Mutating a nanobody against a DUF3791 domain-containing protein

The surface covered by this nanobody was a patch of helices and adjoining loops on a DUF3791 domain-containing protein from Prevotellaceae, including the end of its chain. All structures here were computed, and every verdict on binding came from a prediction about the interface, not a measurement.

Target sequence: MDAKLKDMAEYIVIAIHEFAKRHQLEEEQAYRYLNHYKAIDFLENQYDVAHTQSFDDIIEGLTALCQRHGGALV

Starting nanobody: EVQLVESGGGLVQAGGSLRLSCAASGFIFSDSSMGWYRQAPGKQRVVVASIGSDGFKDYPDSVKGRFTISRDNAKNTVYLQMNSLKPEDTAVYYCAKRDTDEVGKRHWGQGTQVTVSS

Computed backbone of the complex, before any changes:
Amino acid sequence: MDAKLKDMAEYIVIAIHEFAKRHQLEEEQAYRYLNHYKAIDFLENQYDVAHTQSFDDIIEGLTALCQRHGGALV
Amino acid sequence: EVQLVESGGGLVQAGGSLRLSCAASGFIFSDSSMGWYRQAPGKQRVVVASIGSDGFKDYPDSVKGRFTISRDNAKNTVYLQMNSLKPEDTAVYYCAKRDTDEVGKRHWGQGTQVTVSS
Repeated sequence: MDAKLKDMAEYIVIAIHEFAKRHQLEEEQAYRYLNHYKAIDFLENQYDVAHTQSFDDIIEGLTALCQRHGGALV
Repeated sequence: EVQLVESGGGLVQAGGSLRLSCAASGFIFSDSSMGWYRQAPGKQRVVVASIGSDGFKDYPDSVKGRFTISRDNAKNTVYLQMNSLKPEDTAVYYCAKRDTDEVGKRHWGQGTQVTVSS
């Protein structure tokens, strides 16, 4: 297995968990919301920069991204 | 000024239904993202339904299949249809609009009490 792909997958799972925790959501709610607004795609495409930042900054950025596209959950 | 006014709360027996309404004013309703939240005594306020400006709806598992959010842009109103009510659904229900200028901030209504008796 490609180690970078494994590290990226683990990062995305943790980011979903941290997003759910920060916003007091079930993990499945956070996943559906982030997936619908293509925020998971964003993390994949920007992984090299994103994983070097704090989760506080990442969650704020994902929240803003979803809101810009009409998101209501958070 | 953003104004949100909830109505339709009350006392209902377990298994019953209620429909909450939230009349909105002071913003462009059709562009807005809306939600319903509830707060039981001694607990934090939690989302029970959301509807994005694009129409995307979501619910926590505890109410999925029983609660339905909808909006009527002609009437500037968002609704929460609550079916198969349980005593654990007892709470003050709030309508919310996301603030467009401050990330994470919401405008809240005054709330409407829903009480489900066993």

Residues are numbered sequentially along each chain, not by an antibody scheme. At the start, the binder's CDR2 lay against the target helix bearing R32, H36 and Y37, while CDR1 and CDR3 met the target's tail, from Q67 to V74. Each round mutated the template, meaning the best nanobody so far.

1. S to V at position 33, in CDR1, was predicted to impair binding. The serine had hydrogen-bonded to the backbone of target G70 and G71 and rested against A72. The variant could not be placed reliably, but a branched side chain may have been too bulky so near that backbone.

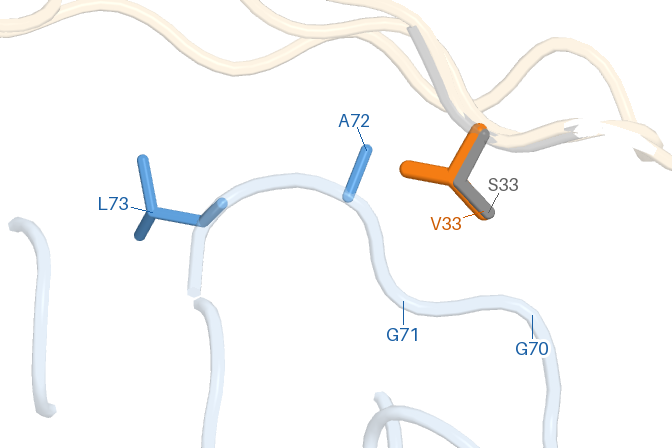
S to V at position 33 is overlaid on the template's pose, with the old side chain gray, the new one orange and target G70 to L73 blue. Dashes in these pictures mark polar contacts in a single prediction; some don't hold up in repeat predictions, and the text doesn't count them.

2. With S to W at position 50 and S to N at position 53, both in CDR2, predicted affinity fell. Binder S50 had touched target A72 and L73, and S53 had shared a backbone hydrogen bond with target G70. No dependable pose emerged to show which mutation mattered.

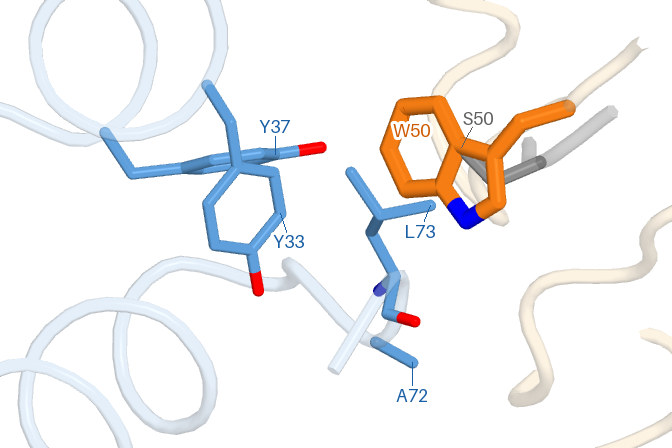
S to W at position 50 is shown with target Y33, Y37, A72 and L73.

3. S to Y at position 53 and R to Q at position 98 left predicted affinity about level, and the template was kept. In CDR3, R98 had lain against target Q67 and hydrogen-bonded to it. Position 53 had bonded through its backbone, which other residues can also supply, but the new pose was too uncertain to explain the tie.

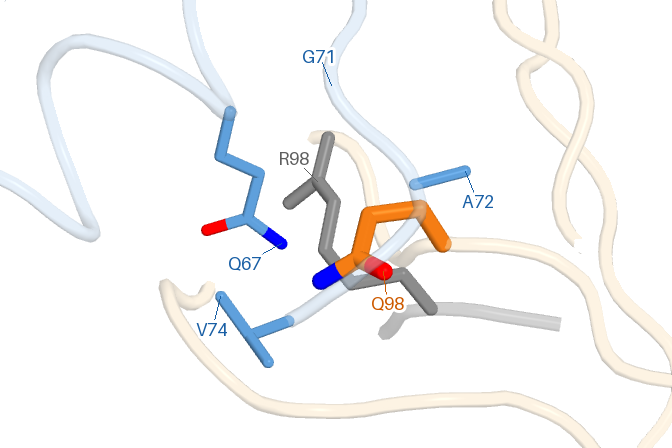
R to Q at position 98 appears beside target Q67, G71, A72 and V74.

4. Predicted affinity fell after G to K at position 52. This CDR2 glycine had only grazed target Y37, G70 and A72. The variant lacked a trustworthy pose; plausibly, a long, charged side chain found no room between the target's helix and loop.

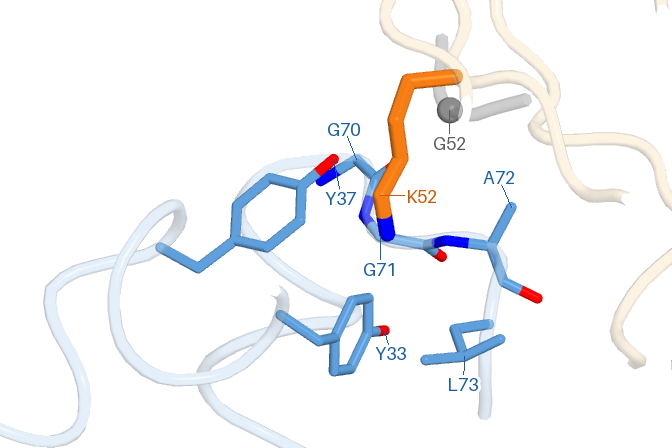
G to K at position 52 is overlaid on the template's pose near target Y37, G70 and A72.

5. Combining S to Y at position 33 with F to R at position 56 was predicted to impair binding. In CDR2, F56 had nestled against target Y33, H36 and Y37. Putting a charge on that aromatic patch, or a large ring beside target G70, could each have been costly, though the new contacts remained unresolved.

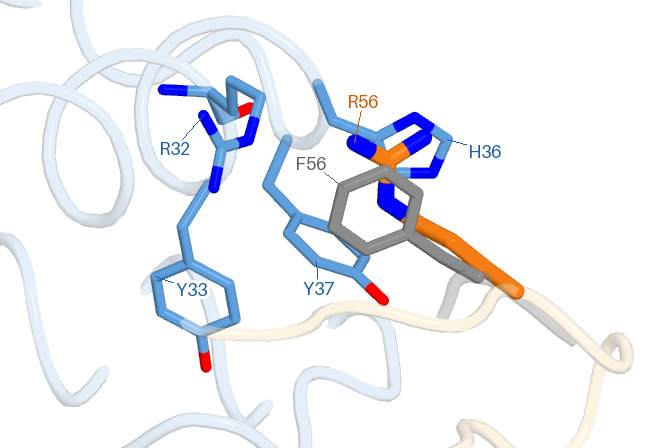
F to R at position 56 is overlaid on the template's pose against target R32, Y33, H36 and Y37.

6. F to L at position 56 and V to H at position 103 lowered predicted affinity. Leucine is hydrophobic but offers no flat ring to the target's aromatic patch, and histidine replaced a CDR3 valine that had touched target Q67. The model gave no firm placement, and either change could have been responsible.

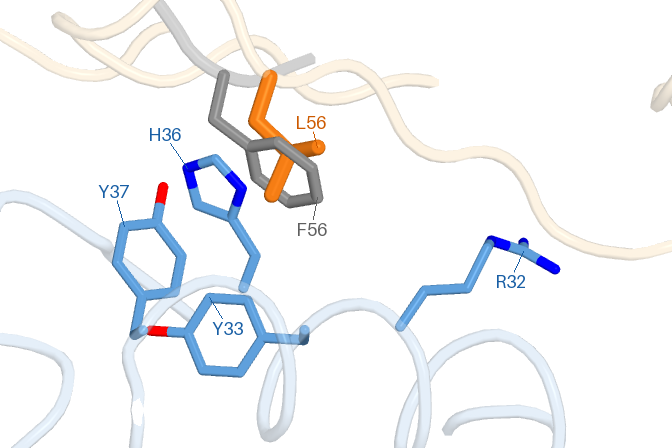
F to L at position 56 faces target R32, Y33, H36 and Y37.

7. On its own, F to S at position 56 was predicted to impair binding. Although the variant's pose was unreliable, this round isolated the position. A small, polar serine probably could not cover target Y33, H36 and Y37 as the ring had.

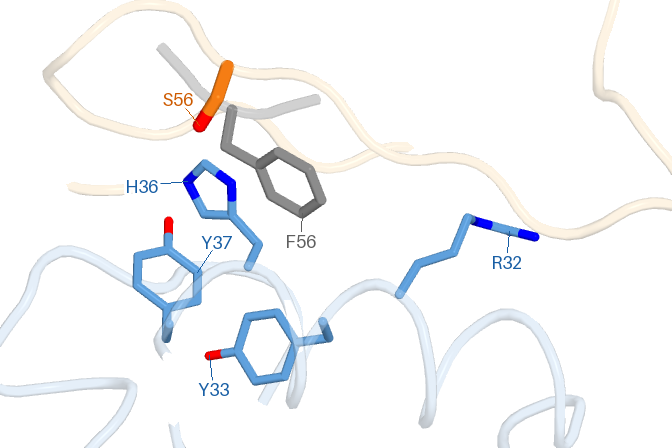
F to S at position 56 is overlaid on the template's pose beside target Y33, H36 and Y37.

8. S to E at position 33 with S to G at position 50 made predicted affinity fall. No convincing complex was modelled. Glutamate may have crowded the backbone of target G70 and G71, or glycine may have forfeited contact with target A72 and L73.

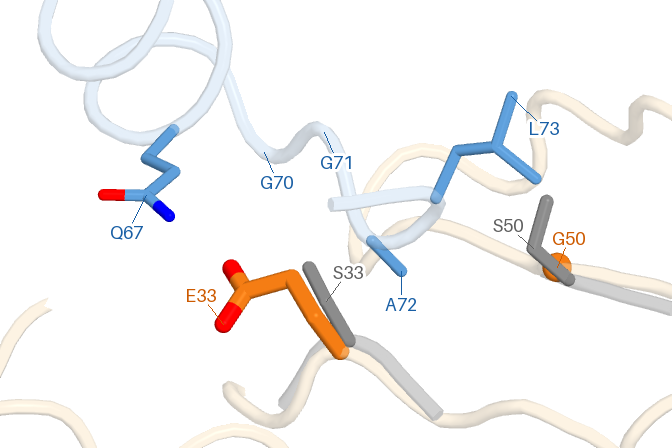
S to E at position 33 and S to G at position 50 are drawn with target G70 to L73.

9. R to A at position 98 and R to K at position 106, both in CDR3, were predicted to improve binding, and both entered the template. Alanine gave up the hydrogen bonds to target Q67, while lysine stayed against target V74 without arginine's bond to the L73 backbone. The binder's framework Y37 now met target V74, although binder V47 and S50 lost their packing. These mostly lost contacts did not readily explain the gain.

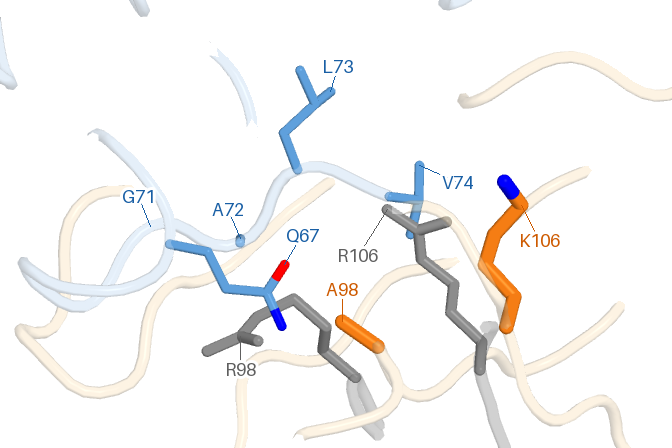
R to A at position 98 and R to K at position 106 appear with target Q67, L73 and V74.

10. Predicted affinity fell sharply with D to I at position 54 and D to N at position 99. In CDR2, D54 had hydrogen-bonded to target H36 and Y37, whereas binder D99 had merely brushed target Q67. Isoleucine's side chain cannot form such bonds, a plausible cause, but it was not tested alone and the pose was uncertain.

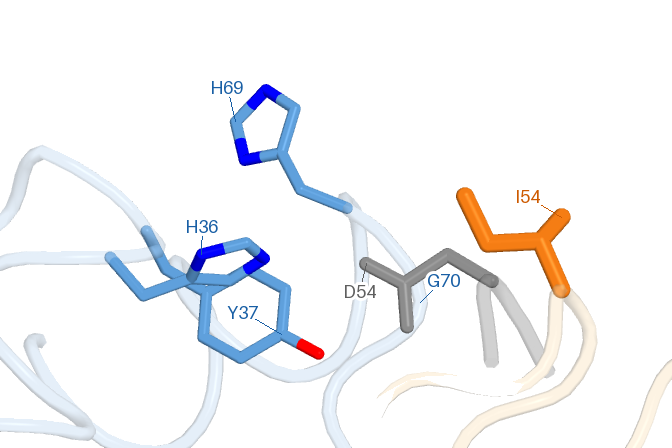
D to I at position 54 is overlaid on the template's pose near target H36, Y37, H69 and G70.

11. S to R at position 50 and K to T at position 106 made little difference to predicted affinity, so neither was kept. Where serine had no stable contact, arginine reached target L73 and hydrogen-bonded to the V74 backbone. Threonine, however, scarcely reached target V74, so gain and loss may have cancelled.

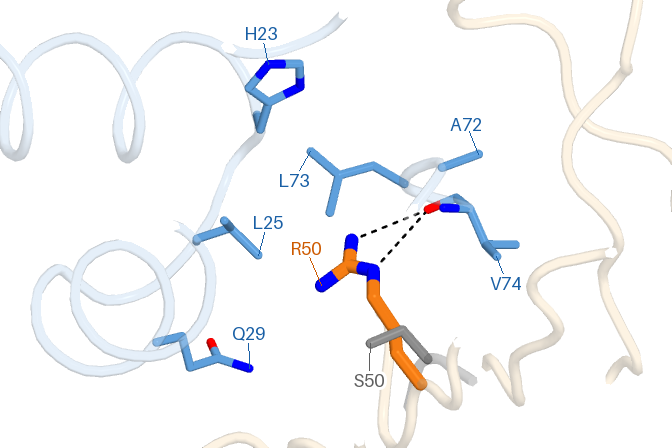
S to R at position 50 is shown among target H23, L25, L73 and V74.

12. F to H at position 56 plus V to I at position 103 was predicted to impair binding severely. In this template, F56 had leaned on target R32, H36 and Y37, and binder V103 on target T63. The variant had no reliable pose, but a smaller, more polar ring packing poorly would fit the earlier results at position 56.

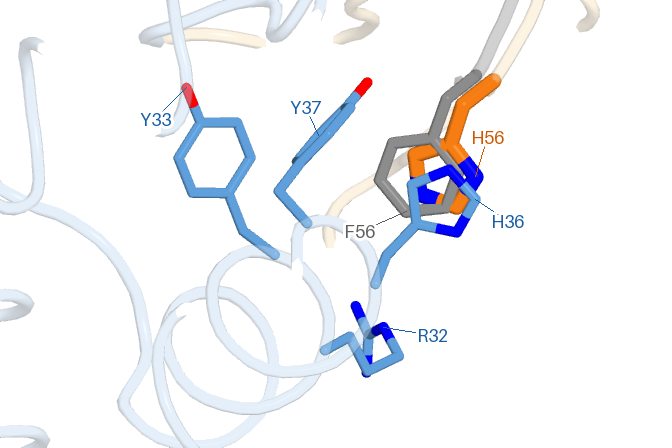
F to H at position 56 is drawn against target R32, Y33, H36 and Y37.

13. S to T at position 33 and D to T at position 54 brought a large fall in predicted affinity. Threonine added a methyl group where serine had bonded to target G70, and removed the carboxylate that had engaged target H36 and Y37. Either could have hurt, and the new arrangement was unclear.

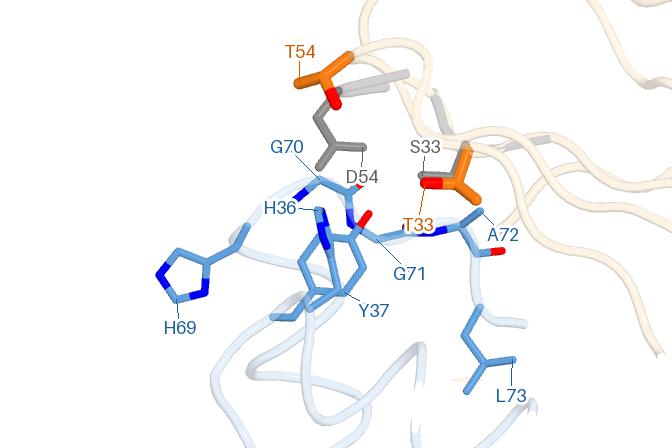
S to T at position 33 and D to T at position 54 are overlaid on the template's pose by target H36, Y37 and G70.

14. After D to Y at position 58 and Y to S at position 59, predicted affinity fell steeply. Both CDR2 residues had held target R32, D58 by a salt bridge and Y59 by a backbone hydrogen bond. Losing the charge pair was a reasonable suspect, though the mutations were not separated and no credible pose resulted.

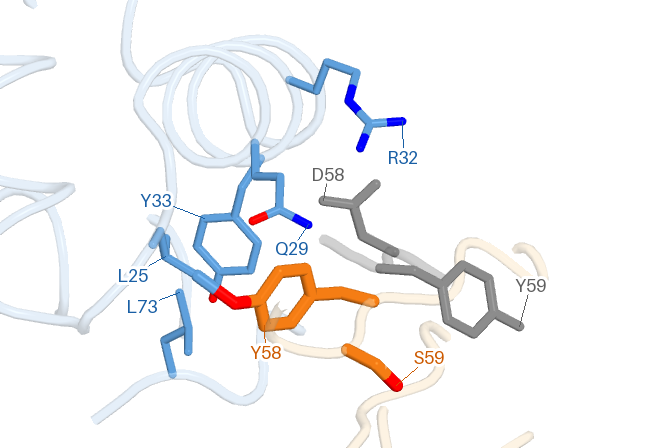
D to Y at position 58 and Y to S at position 59 appear near target Q29, R32 and Y33.

15. Pairing S to R at position 50 with D to N at position 99 was predicted to impair binding. This time arginine only skimmed the target around L25 and L73, and asparagine lost aspartate's faint touch on target Q67. Binder D58 gained a hydrogen bond to target Q29, so the contacts offered no clear explanation.

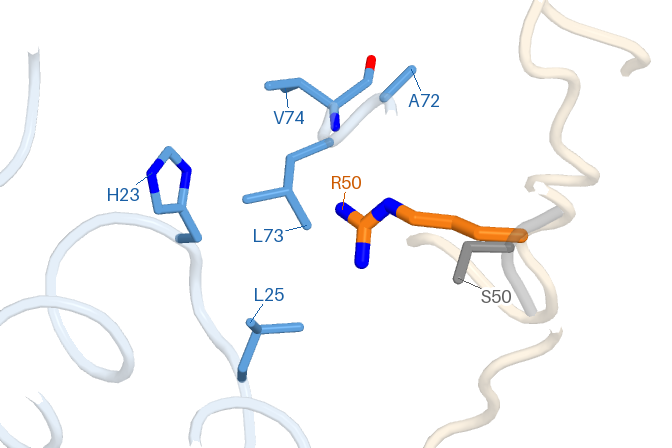
S to R at position 50 is drawn with target H23, L25, A72, L73 and V74.

16. S to G at position 33 was predicted to improve binding greatly, and it joined the template. Glycine surrendered serine's hydrogen bond to target G70 and touched that loop only lightly. Meanwhile, binder A98 settled against target Q67 and V74, and binder Y37 lost its contact with V74. Removing the side chain may have let the surfaces fit better, consistent with the losses in every variant carrying something larger than serine here.

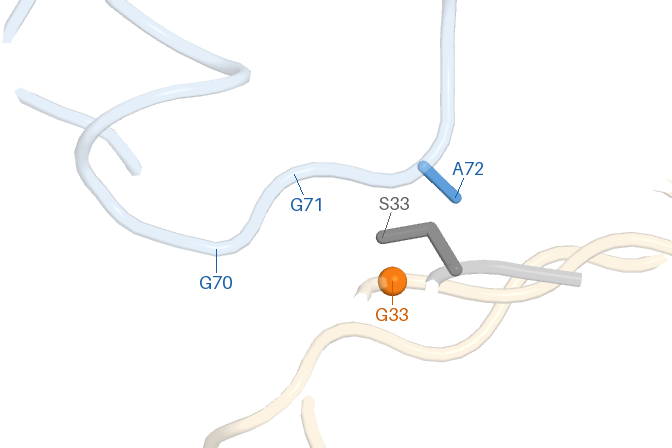
S to G at position 33 is shown beside target G70, G71 and A72.

17. With T to N at position 100 and K to V at position 106, predicted affinity rose strongly, and both were carried forward. Asparagine made no lasting contact where threonine had grazed target Q67, and valine kept lysine's contact with target V74. Binder Y37 regained target V74 and hydrogen-bonded to its backbone, while the backbone of binder R45 bonded to target Q24. Some contacts lapsed, including the bond from binder D54 to target Y37. A compact hydrophobic residue may have suited target V74 better, but neither mutation was tested alone.

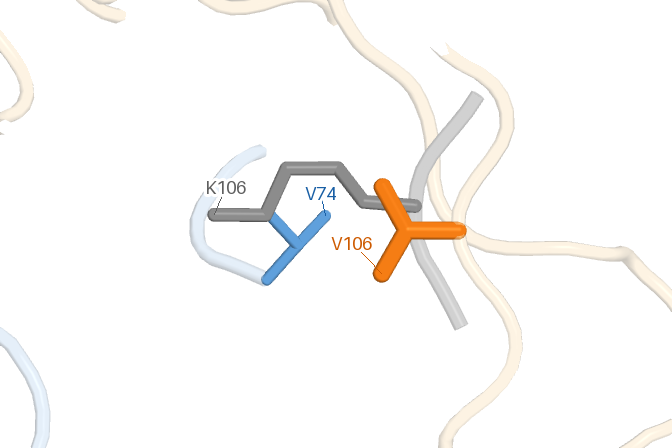
K to V at position 106 is shown with target V74.

The best design came from round 17, with predicted affinity far above that of the start. It carried S to G at position 33, R to A at position 98, T to N at position 100 and R to V at position 106, by way of K.

Final nanobody: EVQLVESGGGLVQAGGSLRLSCAASGFIFSDSGMGWYRQAPGKQRVVVASIGSDGFKDYPDSVKGRFTISRDNAKNTVYLQMNSLKPEDTAVYYCAKADNDEVGKVHWGQGTQVTVSS

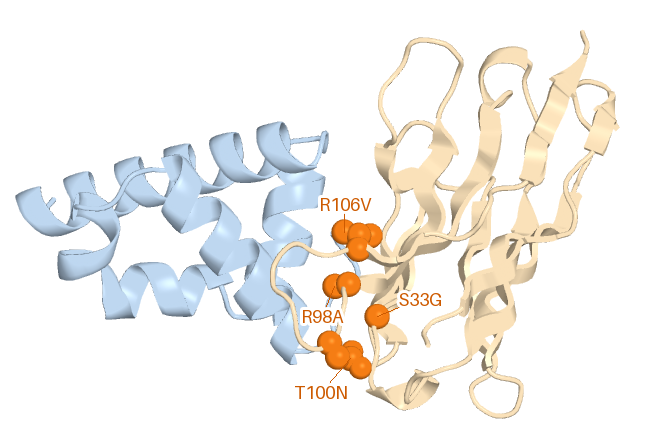
The whole final complex shows the target in pale blue and the binder in pale orange, with side chains that differ from the start as orange spheres.

Against the target's helix, the predictions favored keeping CDR2 intact: phenylalanine at position 56 to cover target R32, H36 and Y37, aspartate at 54 to hydrogen-bond with target H36, and aspartate at 58 to pair with target R32. The evidence was firmest for position 56, the only one of these mutated alone.

Along the target's tail, they favored small residues: glycine at binder positions 33 and 52 beside target G70 to A72, with a backbone hydrogen bond from position 53. Paired mutations also supported compact, nonpolar side chains in CDR3, namely alanine at 98 against target Q67 and valine at 106 against target V74. The framework completed the modelled interface, with binder Y37 and W108 on target V74, binder V47 on target L73, and binder positions 44 to 46 on target Q24. The changes to avoid, by these predictions, were added bulk at positions 33 and 52, replacement of the phenyl ring at 56 and, less certainly, removal of the acids at 54 and 58.